Client: How does a small binder grip a surface where aromatic and aliphatic side chains lie among charged and polar ones? That is the problem posed by this nuclear transport factor 2 family protein from Phenylobacterium.

The target sequence is: MRRFILGAALALGCAMPAVAADAEDAAIVAQIERFFGAMRAQDTATLKAILVDDAALTAQRVRPEGVQLRRYVGREWADSVGGQPGLDERVWDPLVMRRGPMAVVWAPYEFRLNGKTTHCGIDVFDMVKIEGAWRIAHLMWTQEPDGCAELKAPPKKR

The starting minibinder is: MKYSNEEIEEMIERFESSGNAELFDMIMQMLSGDEEDILNPDDEELIEYRELLVEVLENFIAQS

Here is the predicted structure of the unmutated complex.
């Protein structure tokens, strides 16, 4: 007499929750949105809280005659922009690449001064998770005065 | 009609000497131009940037 053992298969207990992966990416994007909200609000304390203490920032000015780099100390940059009204940077369609406590975010952006668009470009955020919070270790961006139409256009299909 | 280049240069000097030299450089980067190009605009976009620069400087002076 053969006994049938109908054990419940628990073989799927190692599935990683898709919600947890989405939650980390959402948290990273939320910190980036909070950073630009702080710039719009002249909230220097929040800008500094999101930047790591030794964060560096690098602007690439893209012109027909070549690329020019400008570098800032992140905390000094935050003091400067926090004193100036009318700074409005917004990103769309951020692409998050994440591994453990590291992420890189690639996002097109538009910058407005006093409500007038002056340029667009690409923001690249080097993010690090420290004590449960995602913070900016480095921010690099292009400044492309003529790039807004192309960057705002729908992506080309391949 | 608003300000001569000499008047704007004086406003810039006052802005920078009030502890805003790095901020002025960042604003000029955000306007995507050199001071010479913005003060001597040769197209409609640079004229608009000159007007934006004047707005920033006027706001500073009104707060001073």
């Amino acid at each position: 007499m053969r006994r049938f053992i109908l054990g419940a298969a628990l073989a799927l207990g190692c599935a990683m929750p898709a919600v947890a992966a989405d939650a980390e990416d959402a948290a990273i994007v939320a910190q980036i949105e909070r950073f630009f909200g702080a710039m719009r609000a002249q909230d220097t304390a929040t800008l500094k809280a999101i930047l790591v203490d030794d964060a560096a920032l690098t602007a690439q000015r893209v012109r027909p005659e070549g690329v020019q780099l400008r570098r800032y100390v992140g905390r000094e940059w935050a003091d400067s922009v926090g004193g100036q009204p009318g700074l409005d940077e917004r990103v769309w369609d951020p692409l998050v690449m994440r591994r453990g406590p590291m992420a890189v975010v690639w996002a097109p952006y538009e910058f407005r001064l006093n409500g007038k668009t002056t340029h667009c470009g690409i923001d690249v955020f080097d993010m690090v998770k420290i004590e449960g919070a995602w913070r900016i270790a480095h921010l690099m961006w292009t400044q492309e005065p003529d790039g807004c139409a192309e960057l705002k256009a729908p992506p080309k299909k391949r | 009609m608003k300000y001569s280049n000499e008047e704007i240069e004086e406003m810039i000097e006052r802005f920078e000497s009030s502890g805003n030299a790095e901020l002025f450089d960042m604003i000029m980067q955000m306007l995507s131009g050199d001071e010479e190009d913005i003060l001597n605009p040769d197209d409609e976009e640079l004229i608009e940037y000159r007007e934006l620069l004047v707005e920033v400087l006027e706001n500073f002076i009104a707060q001073s």

Consultant: It has to cover the greasy parts without stranding polar groups away from water. All structures and binding effects here are predictions, not measurements. Each step is compared with the baseline, the best design up to that point. Substitutions are always in the binder, and the residues we discuss from number 59 upward are the target's.

Client: What happens with Met26Arg and Leu31Met?

Consultant: The pair is predicted to be severely damaging. Met26, on the binder's second helix, rests against the target's Tyr72, Trp77 and Ser80, while Leu31 only grazes Leu113 and Thr118. The variant has no reliable pose. Burying a charge beside those rings is probably costly, though the substitutions cannot be separated.

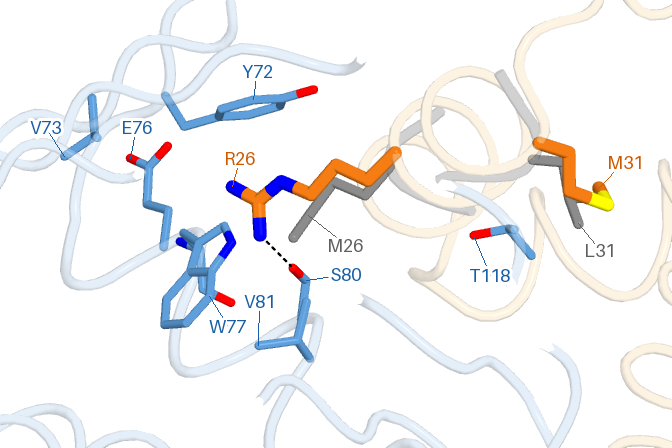
Met26Arg and Leu31Met near Tyr72, Trp77 and Thr118, with old side chains gray, new ones orange and target residues blue. Here and below, any dashes link polar atoms that lie close in one sampled model; a bond that most other predictions lack is treated as absent in the text.

Client: And Phe15Ala?

Consultant: It is predicted to bind worse. Phe15, on the first helix, merely brushes the target's Gln84, yet alanine leaves the placement uncertain. So slight a contact hardly explains that; the ring may support the binder's own fold.

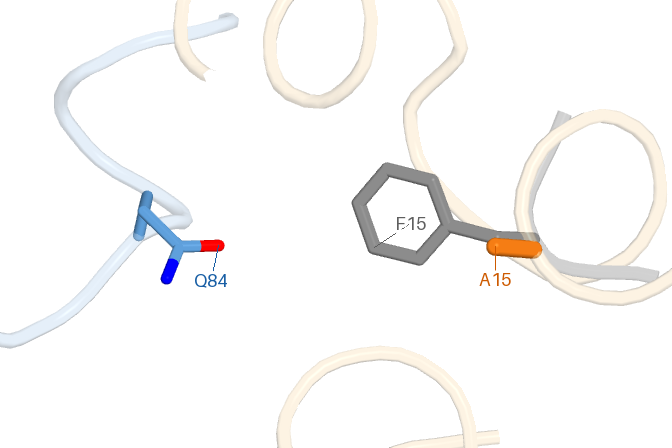
Phe15Ala near Gln84, overlaid on the baseline pose.

Client: How about Glu22Asp with Leu31Lys?

Consultant: That comes out behind in the prediction, without a dependable binding arrangement. Glu22, on the second helix, sits near the target's like-charged Glu76, and aspartate keeps that charge. Lysine puts another charge where leucine skimmed Leu113 and Thr118. Either could contribute.

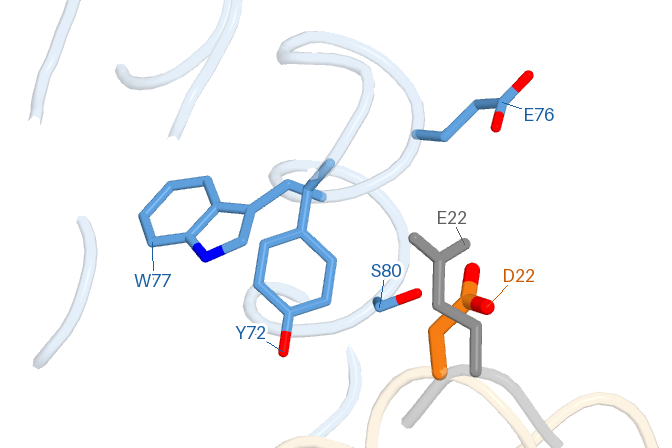
Glu22Asp near Glu76 and Ser80, overlaid on the baseline pose.

Client: What of Ile27Gln and Asp34Ser?

Consultant: Together they are computed to be highly unfavorable, and no clear pose emerges. Ile27 lies against the target's Gln84, whereas Asp34, in a loop, has no steady partner. Losing the branched hydrophobic side chain is a plausible cause, but it is not isolated.

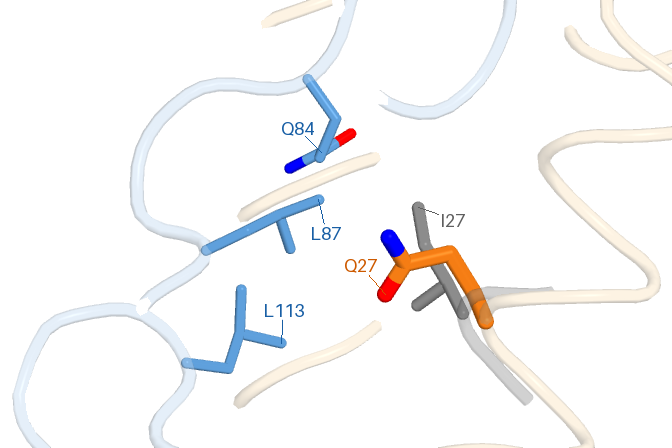
Ile27Gln beside Gln84, Leu87 and Leu113.

Client: And Phe15Ile?

Consultant: This is a far poorer predicted binder, again with uncertain placement. Isoleucine is hydrophobic but, like alanine, fails to replace the ring that brushed Gln84. I infer that phenylalanine's size or shape matters.

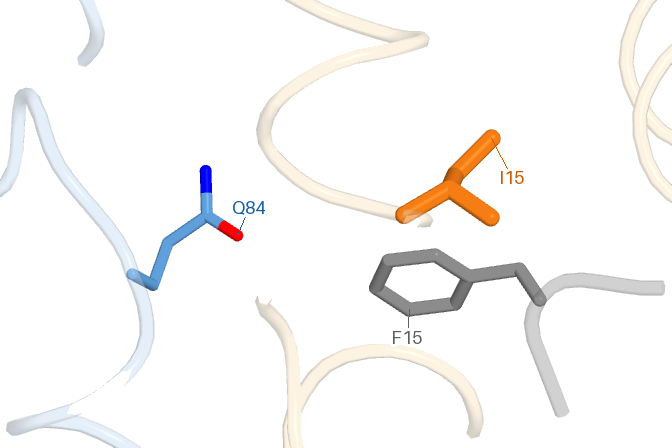
Phe15Ile near Gln84, overlaid on the baseline pose.

Client: What do Ile27Val and Leu31Met do?

Consultant: They come out far behind in the prediction. Valine shortens the side chain resting on the target's Gln84, and methionine reshapes the one near Leu113 and Thr118. No trustworthy pose remains, suggesting that hydrophobicity alone is insufficient at one or both positions.

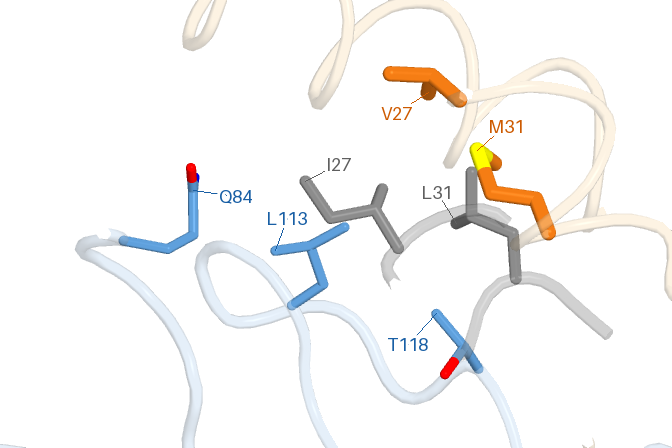
Ile27Val and Leu31Met near Gln84, Leu113 and Thr118, overlaid on the baseline pose.

Client: What about Glu22Phe?

Consultant: It is computed to be unfavorable. The ring lies against the target's Glu76 and removes the like-charge pairing, but the binder's Asp25 loses its salt bridge to Arg70. A bulky ring may shift the helix enough to outweigh the relief.

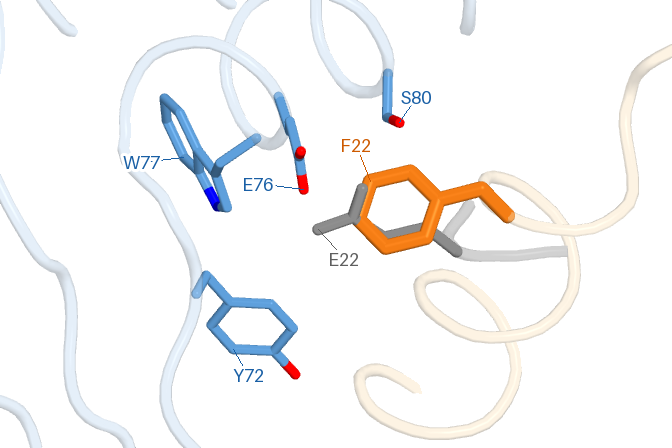
Glu22Phe beside Tyr72, Glu76 and Ser80.

Client: And Glu22Asp with Tyr49Ile?

Consultant: The combination is predicted to bind worse. Asp22 has no lasting target contact. On the fourth helix, Tyr49 packed against the target's Thr118 and hydrogen-bonded to its backbone; isoleucine does neither. That loss may matter more than the salt bridge gained between the binder's Asp34 and Arg63.

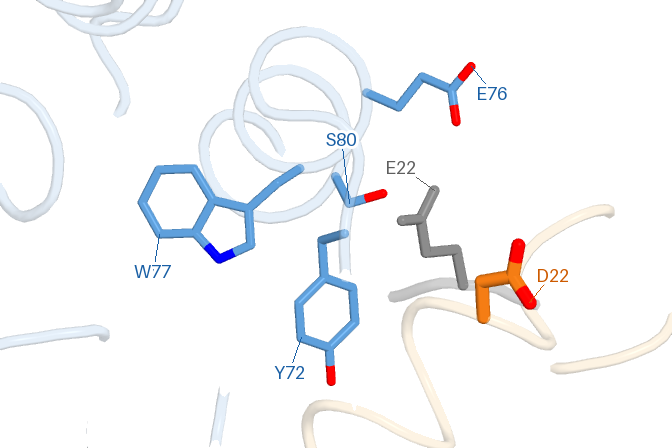
Glu22Asp near Tyr72, Glu76 and Trp77.

Client: How do Leu23Asn and Leu52Glu fare?

Consultant: They are predicted to be very damaging, leaving no settled pose. Leu23, on the second helix, covers the target's Ser80 and Gln84; Leu52, on the fourth, covers Leu113 and Lys116. Making both polar probably weakens two separate patches of packing.

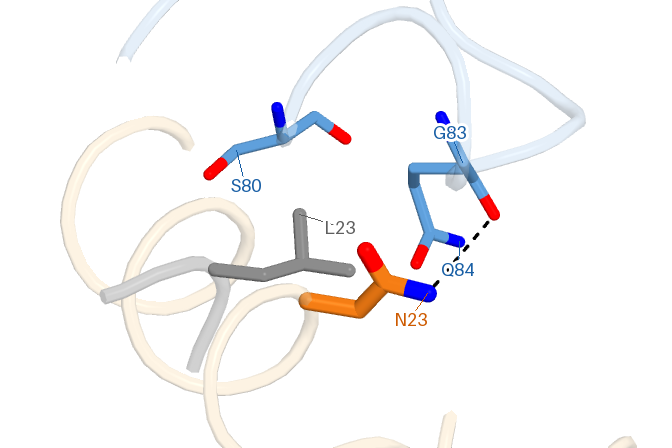
Leu23Asn beside Ser80, Gly83 and Gln84.

Client: What about Asp34Leu and Glu51Leu?

Consultant: This variant is a poorer predicted binder. Glu51 had only a glancing contact with the target's Lys116, and neither leucine finds a steady partner. The contacts explain little, though removing acids may reduce attraction to the site's basic residues.

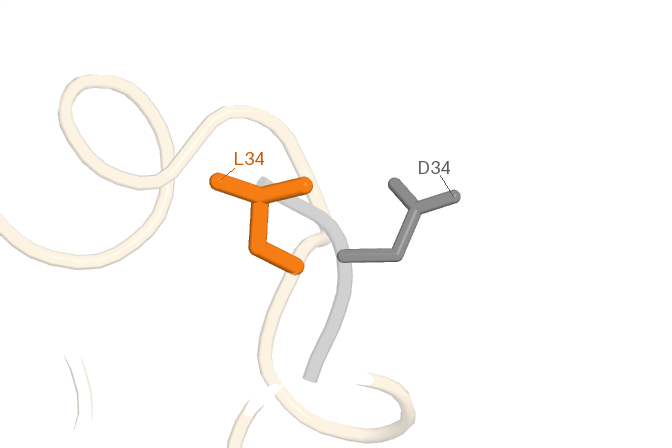
Asp34Leu, with the earlier binder overlaid on the new pose and no target residue close enough to draw.

Client: And Met26Ile?

Consultant: It is predicted to bind far better, and becomes the baseline. Isoleucine keeps the target's Tyr72 and Trp77 while exchanging Ser80 for Val81. The binder's Leu23 also reaches Val81, and Asp25 gains a hydrogen bond to Tyr72. A stiffer, branched side chain seems to seat the helix more snugly on this hydrophobic patch.

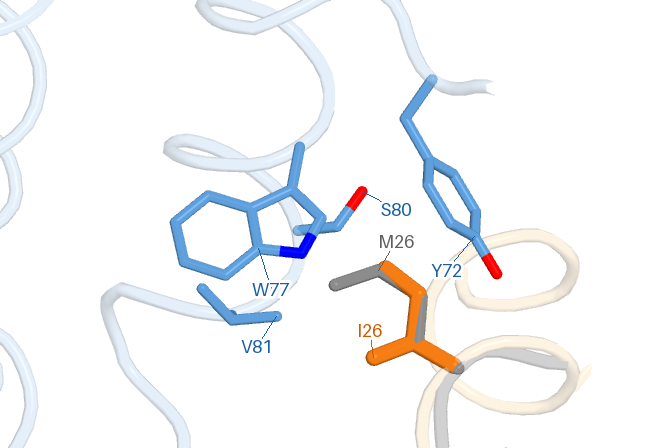
Met26Ile among Tyr72, Trp77, Ser80 and Val81.

Client: What comes of Leu23Asp with Ser32Leu?

Consultant: They are computed to be strongly unfavorable, with no credible pose. Aspartate brings a charge where Leu23 covered the target's Ser80, Val81 and Gln84. Leucine enlarges the loop serine that touched Pro145. Charge burial, crowding or both could be responsible.

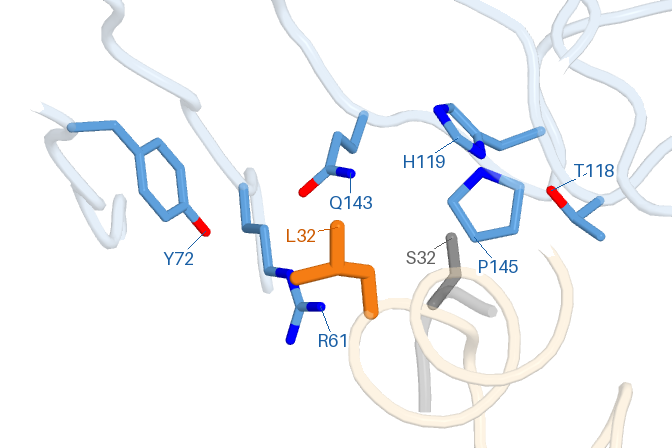
Ser32Leu near His119, Gln143 and Pro145, overlaid on the baseline pose.

Client: And Leu23Lys with Gln29Trp?

Consultant: The prediction puts them far behind, and the binder's position becomes uncertain. Lysine also charges the Leu23 patch. Gln29, on the second helix, lay along the target's Arg70 and made a backbone hydrogen bond with Gln143; tryptophan may be too bulky there.

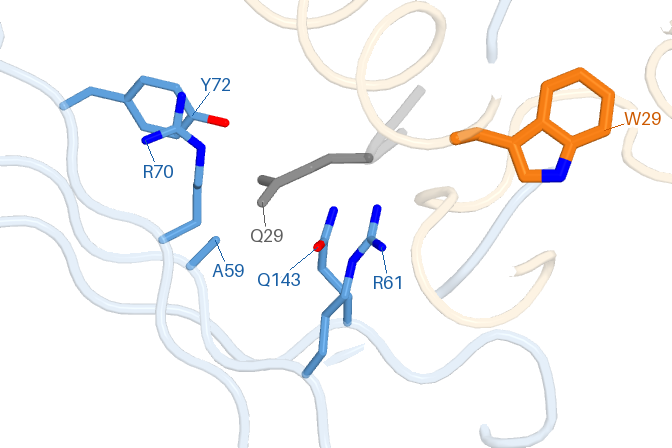
Gln29Trp near Arg61, Arg70 and Gln143, overlaid on the baseline pose.

Client: What about Leu23Asn and Ile26Val?

Consultant: This is a much poorer predicted binder. Asn23 touches and hydrogen-bonds to the target's Ser80 but gives up Val81 and Gln84. Val26 keeps Tyr72 and Trp77, yet trades Val81 for Ser80. Although the binder's Ile27 picks up Gln84, both substituted positions lose Val81, which probably outweighs the new bond.

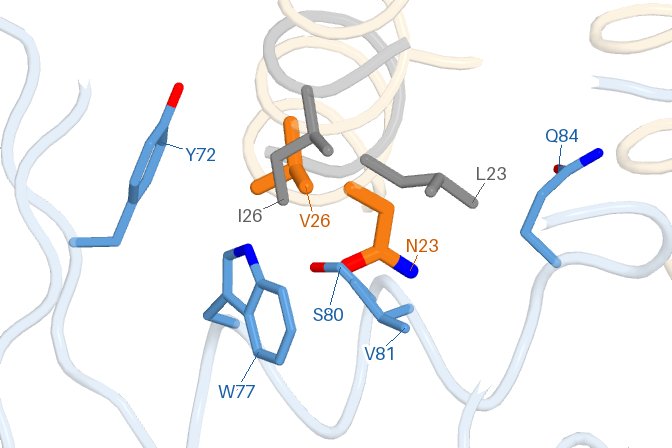
Leu23Asn and Ile26Val beside Trp77, Ser80 and Val81.

Client: How do Glu22Leu and Gln29Glu do?

Consultant: They are predicted to be advantageous, and both are carried forward. Leu22 replaces the repulsion with packing on the target's Tyr72, Glu76 and Ser80, perhaps fitting where phenylalanine could not. Glu29 retains the Arg70 and Gln143 contacts and adds negative charge near arginines. The binder's Asp25 loses its Tyr72 hydrogen bond. Neither substitution can take sole credit.

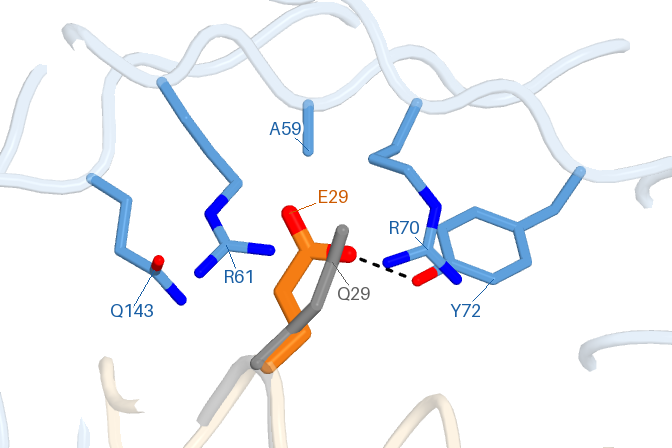
Gln29Glu near Arg61, Arg70 and Gln143.

Client: And Glu45Tyr with Tyr49Met?

Consultant: This pair comes out ahead in the prediction and joins the baseline. Glu45, on the fourth helix, sat near the target's like-charged Asp146. Tyr45 instead rests on Pro145 and takes over the hydrogen bond to Thr118's backbone, while Met49 preserves packing on Thr118. Both jobs that Ile49 dropped are thus covered, which may explain the contrast. Elsewhere, the binder's Asp25 regains its Tyr72 bond, and Ser32 makes a backbone hydrogen bond with Arg63 as Asp34 loses a salt bridge to it.

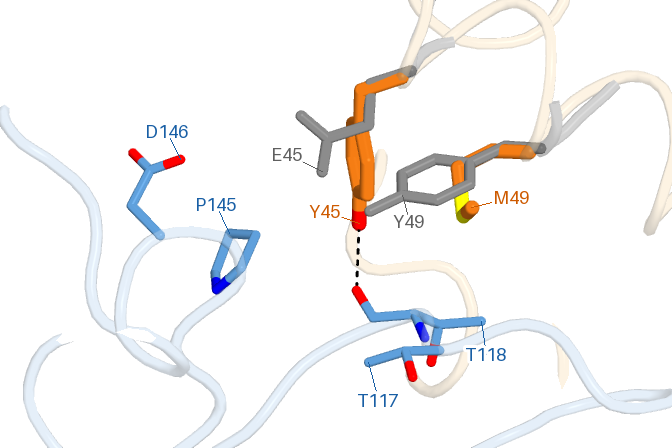
Glu45Tyr and Tyr49Met near Thr118, Pro145 and Asp146.

Client: What does Glu55Pro do?

Consultant: It is computed to be very unfavorable. Glu55 hydrogen-bonded to the target's Asn114, whereas proline makes no stable contact, and the binder's Ser32 loses its bond with Arg63. Proline lacks a backbone amide hydrogen, so it probably also distorts the fourth helix.

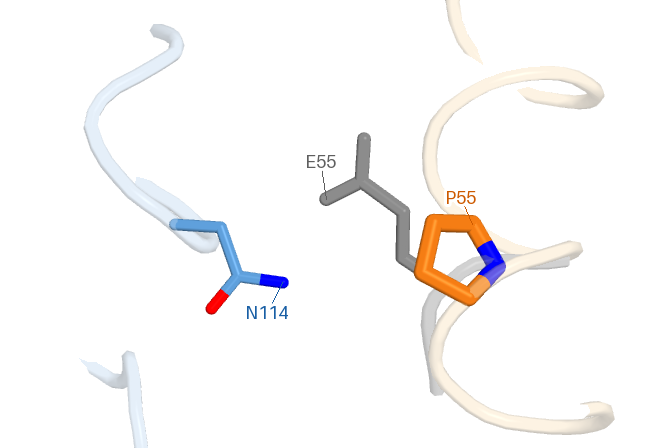
Glu55Pro near Asn114.

Client: And Ser32Asn with Asp37Glu?

Consultant: They are predicted to be tolerated, with essentially no change, so the baseline stays. Asn32 keeps the target's Pro145, packs on His119, and hydrogen-bonds to His119, Gln143 and Thr118's backbone, but gives up serine's Arg63 bond. Glu37, on the third helix, forms a salt bridge with Arg63 where aspartate had no steady contact. The binder's Glu29 gains packing on Gln143 but loses the packing and salt bridge it had with Arg61. Gains and losses appear to cancel.

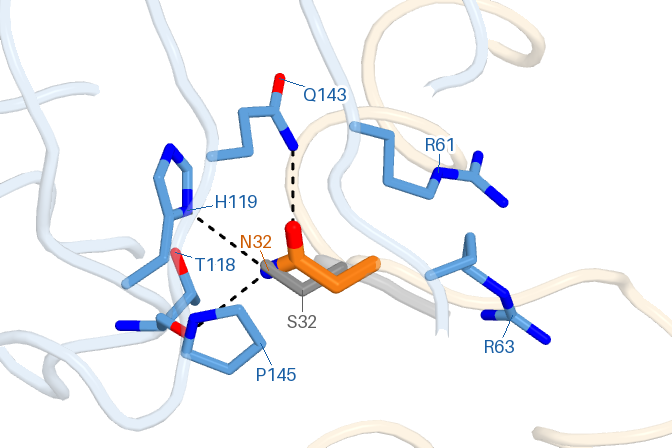
Ser32Asn among Arg63, His119, Gln143 and Pro145.

Client: Which design is best overall?

Consultant: The one carrying Glu22Leu, Met26Ile, Gln29Glu, Glu45Tyr and Tyr49Met. It is predicted to bind far better than the start, with a confidently modelled interface.

Its sequence is: MKYSNEEIEEMIERFESSGNALLFDIIMEMLSGDEEDILNPDDEYLIEMRELLVEVLENFIAQS

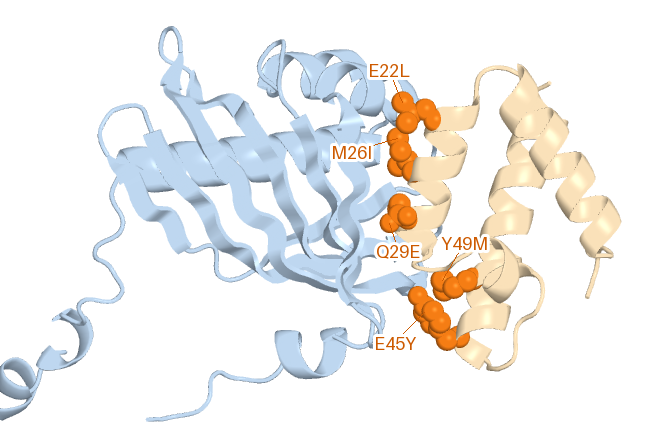
The final complex, with the target pale blue, the binder pale orange and side chains that differ from the start as orange spheres.

Client: So what does this target want from a binder?

Consultant: The predictions favor a hydrophobic second-helix face, with Ile26 against the target's Tyr72, Trp77 and Val81, the clearest single gain. Around it, the binder's Leu22 covers Glu76, Leu23 covers Ser80 and Val81, Ile27 meets Gln84, and Met30, never varied, reaches Leu87 and Phe111. Acids at binder positions 25, 29 and 34 complement the target's Arg70 and Arg61.

On the fourth helix, they favor Tyr45 bonding to the target's Thr118 backbone, hydrophobic Met49 and Leu52 covering Thr118 and Leu113, and Glu51 and Glu55 pairing with Lys116 and Asn114.

They disfavor replacing Phe15, a phenylalanine at 22 and a proline at 55. Polar or charged residues at 23, 26, 27, 31 and 52 also look best avoided, although that evidence comes from paired substitutions. Extra hydrogen bonds appear to offer little when they cost existing packing or salt bridges.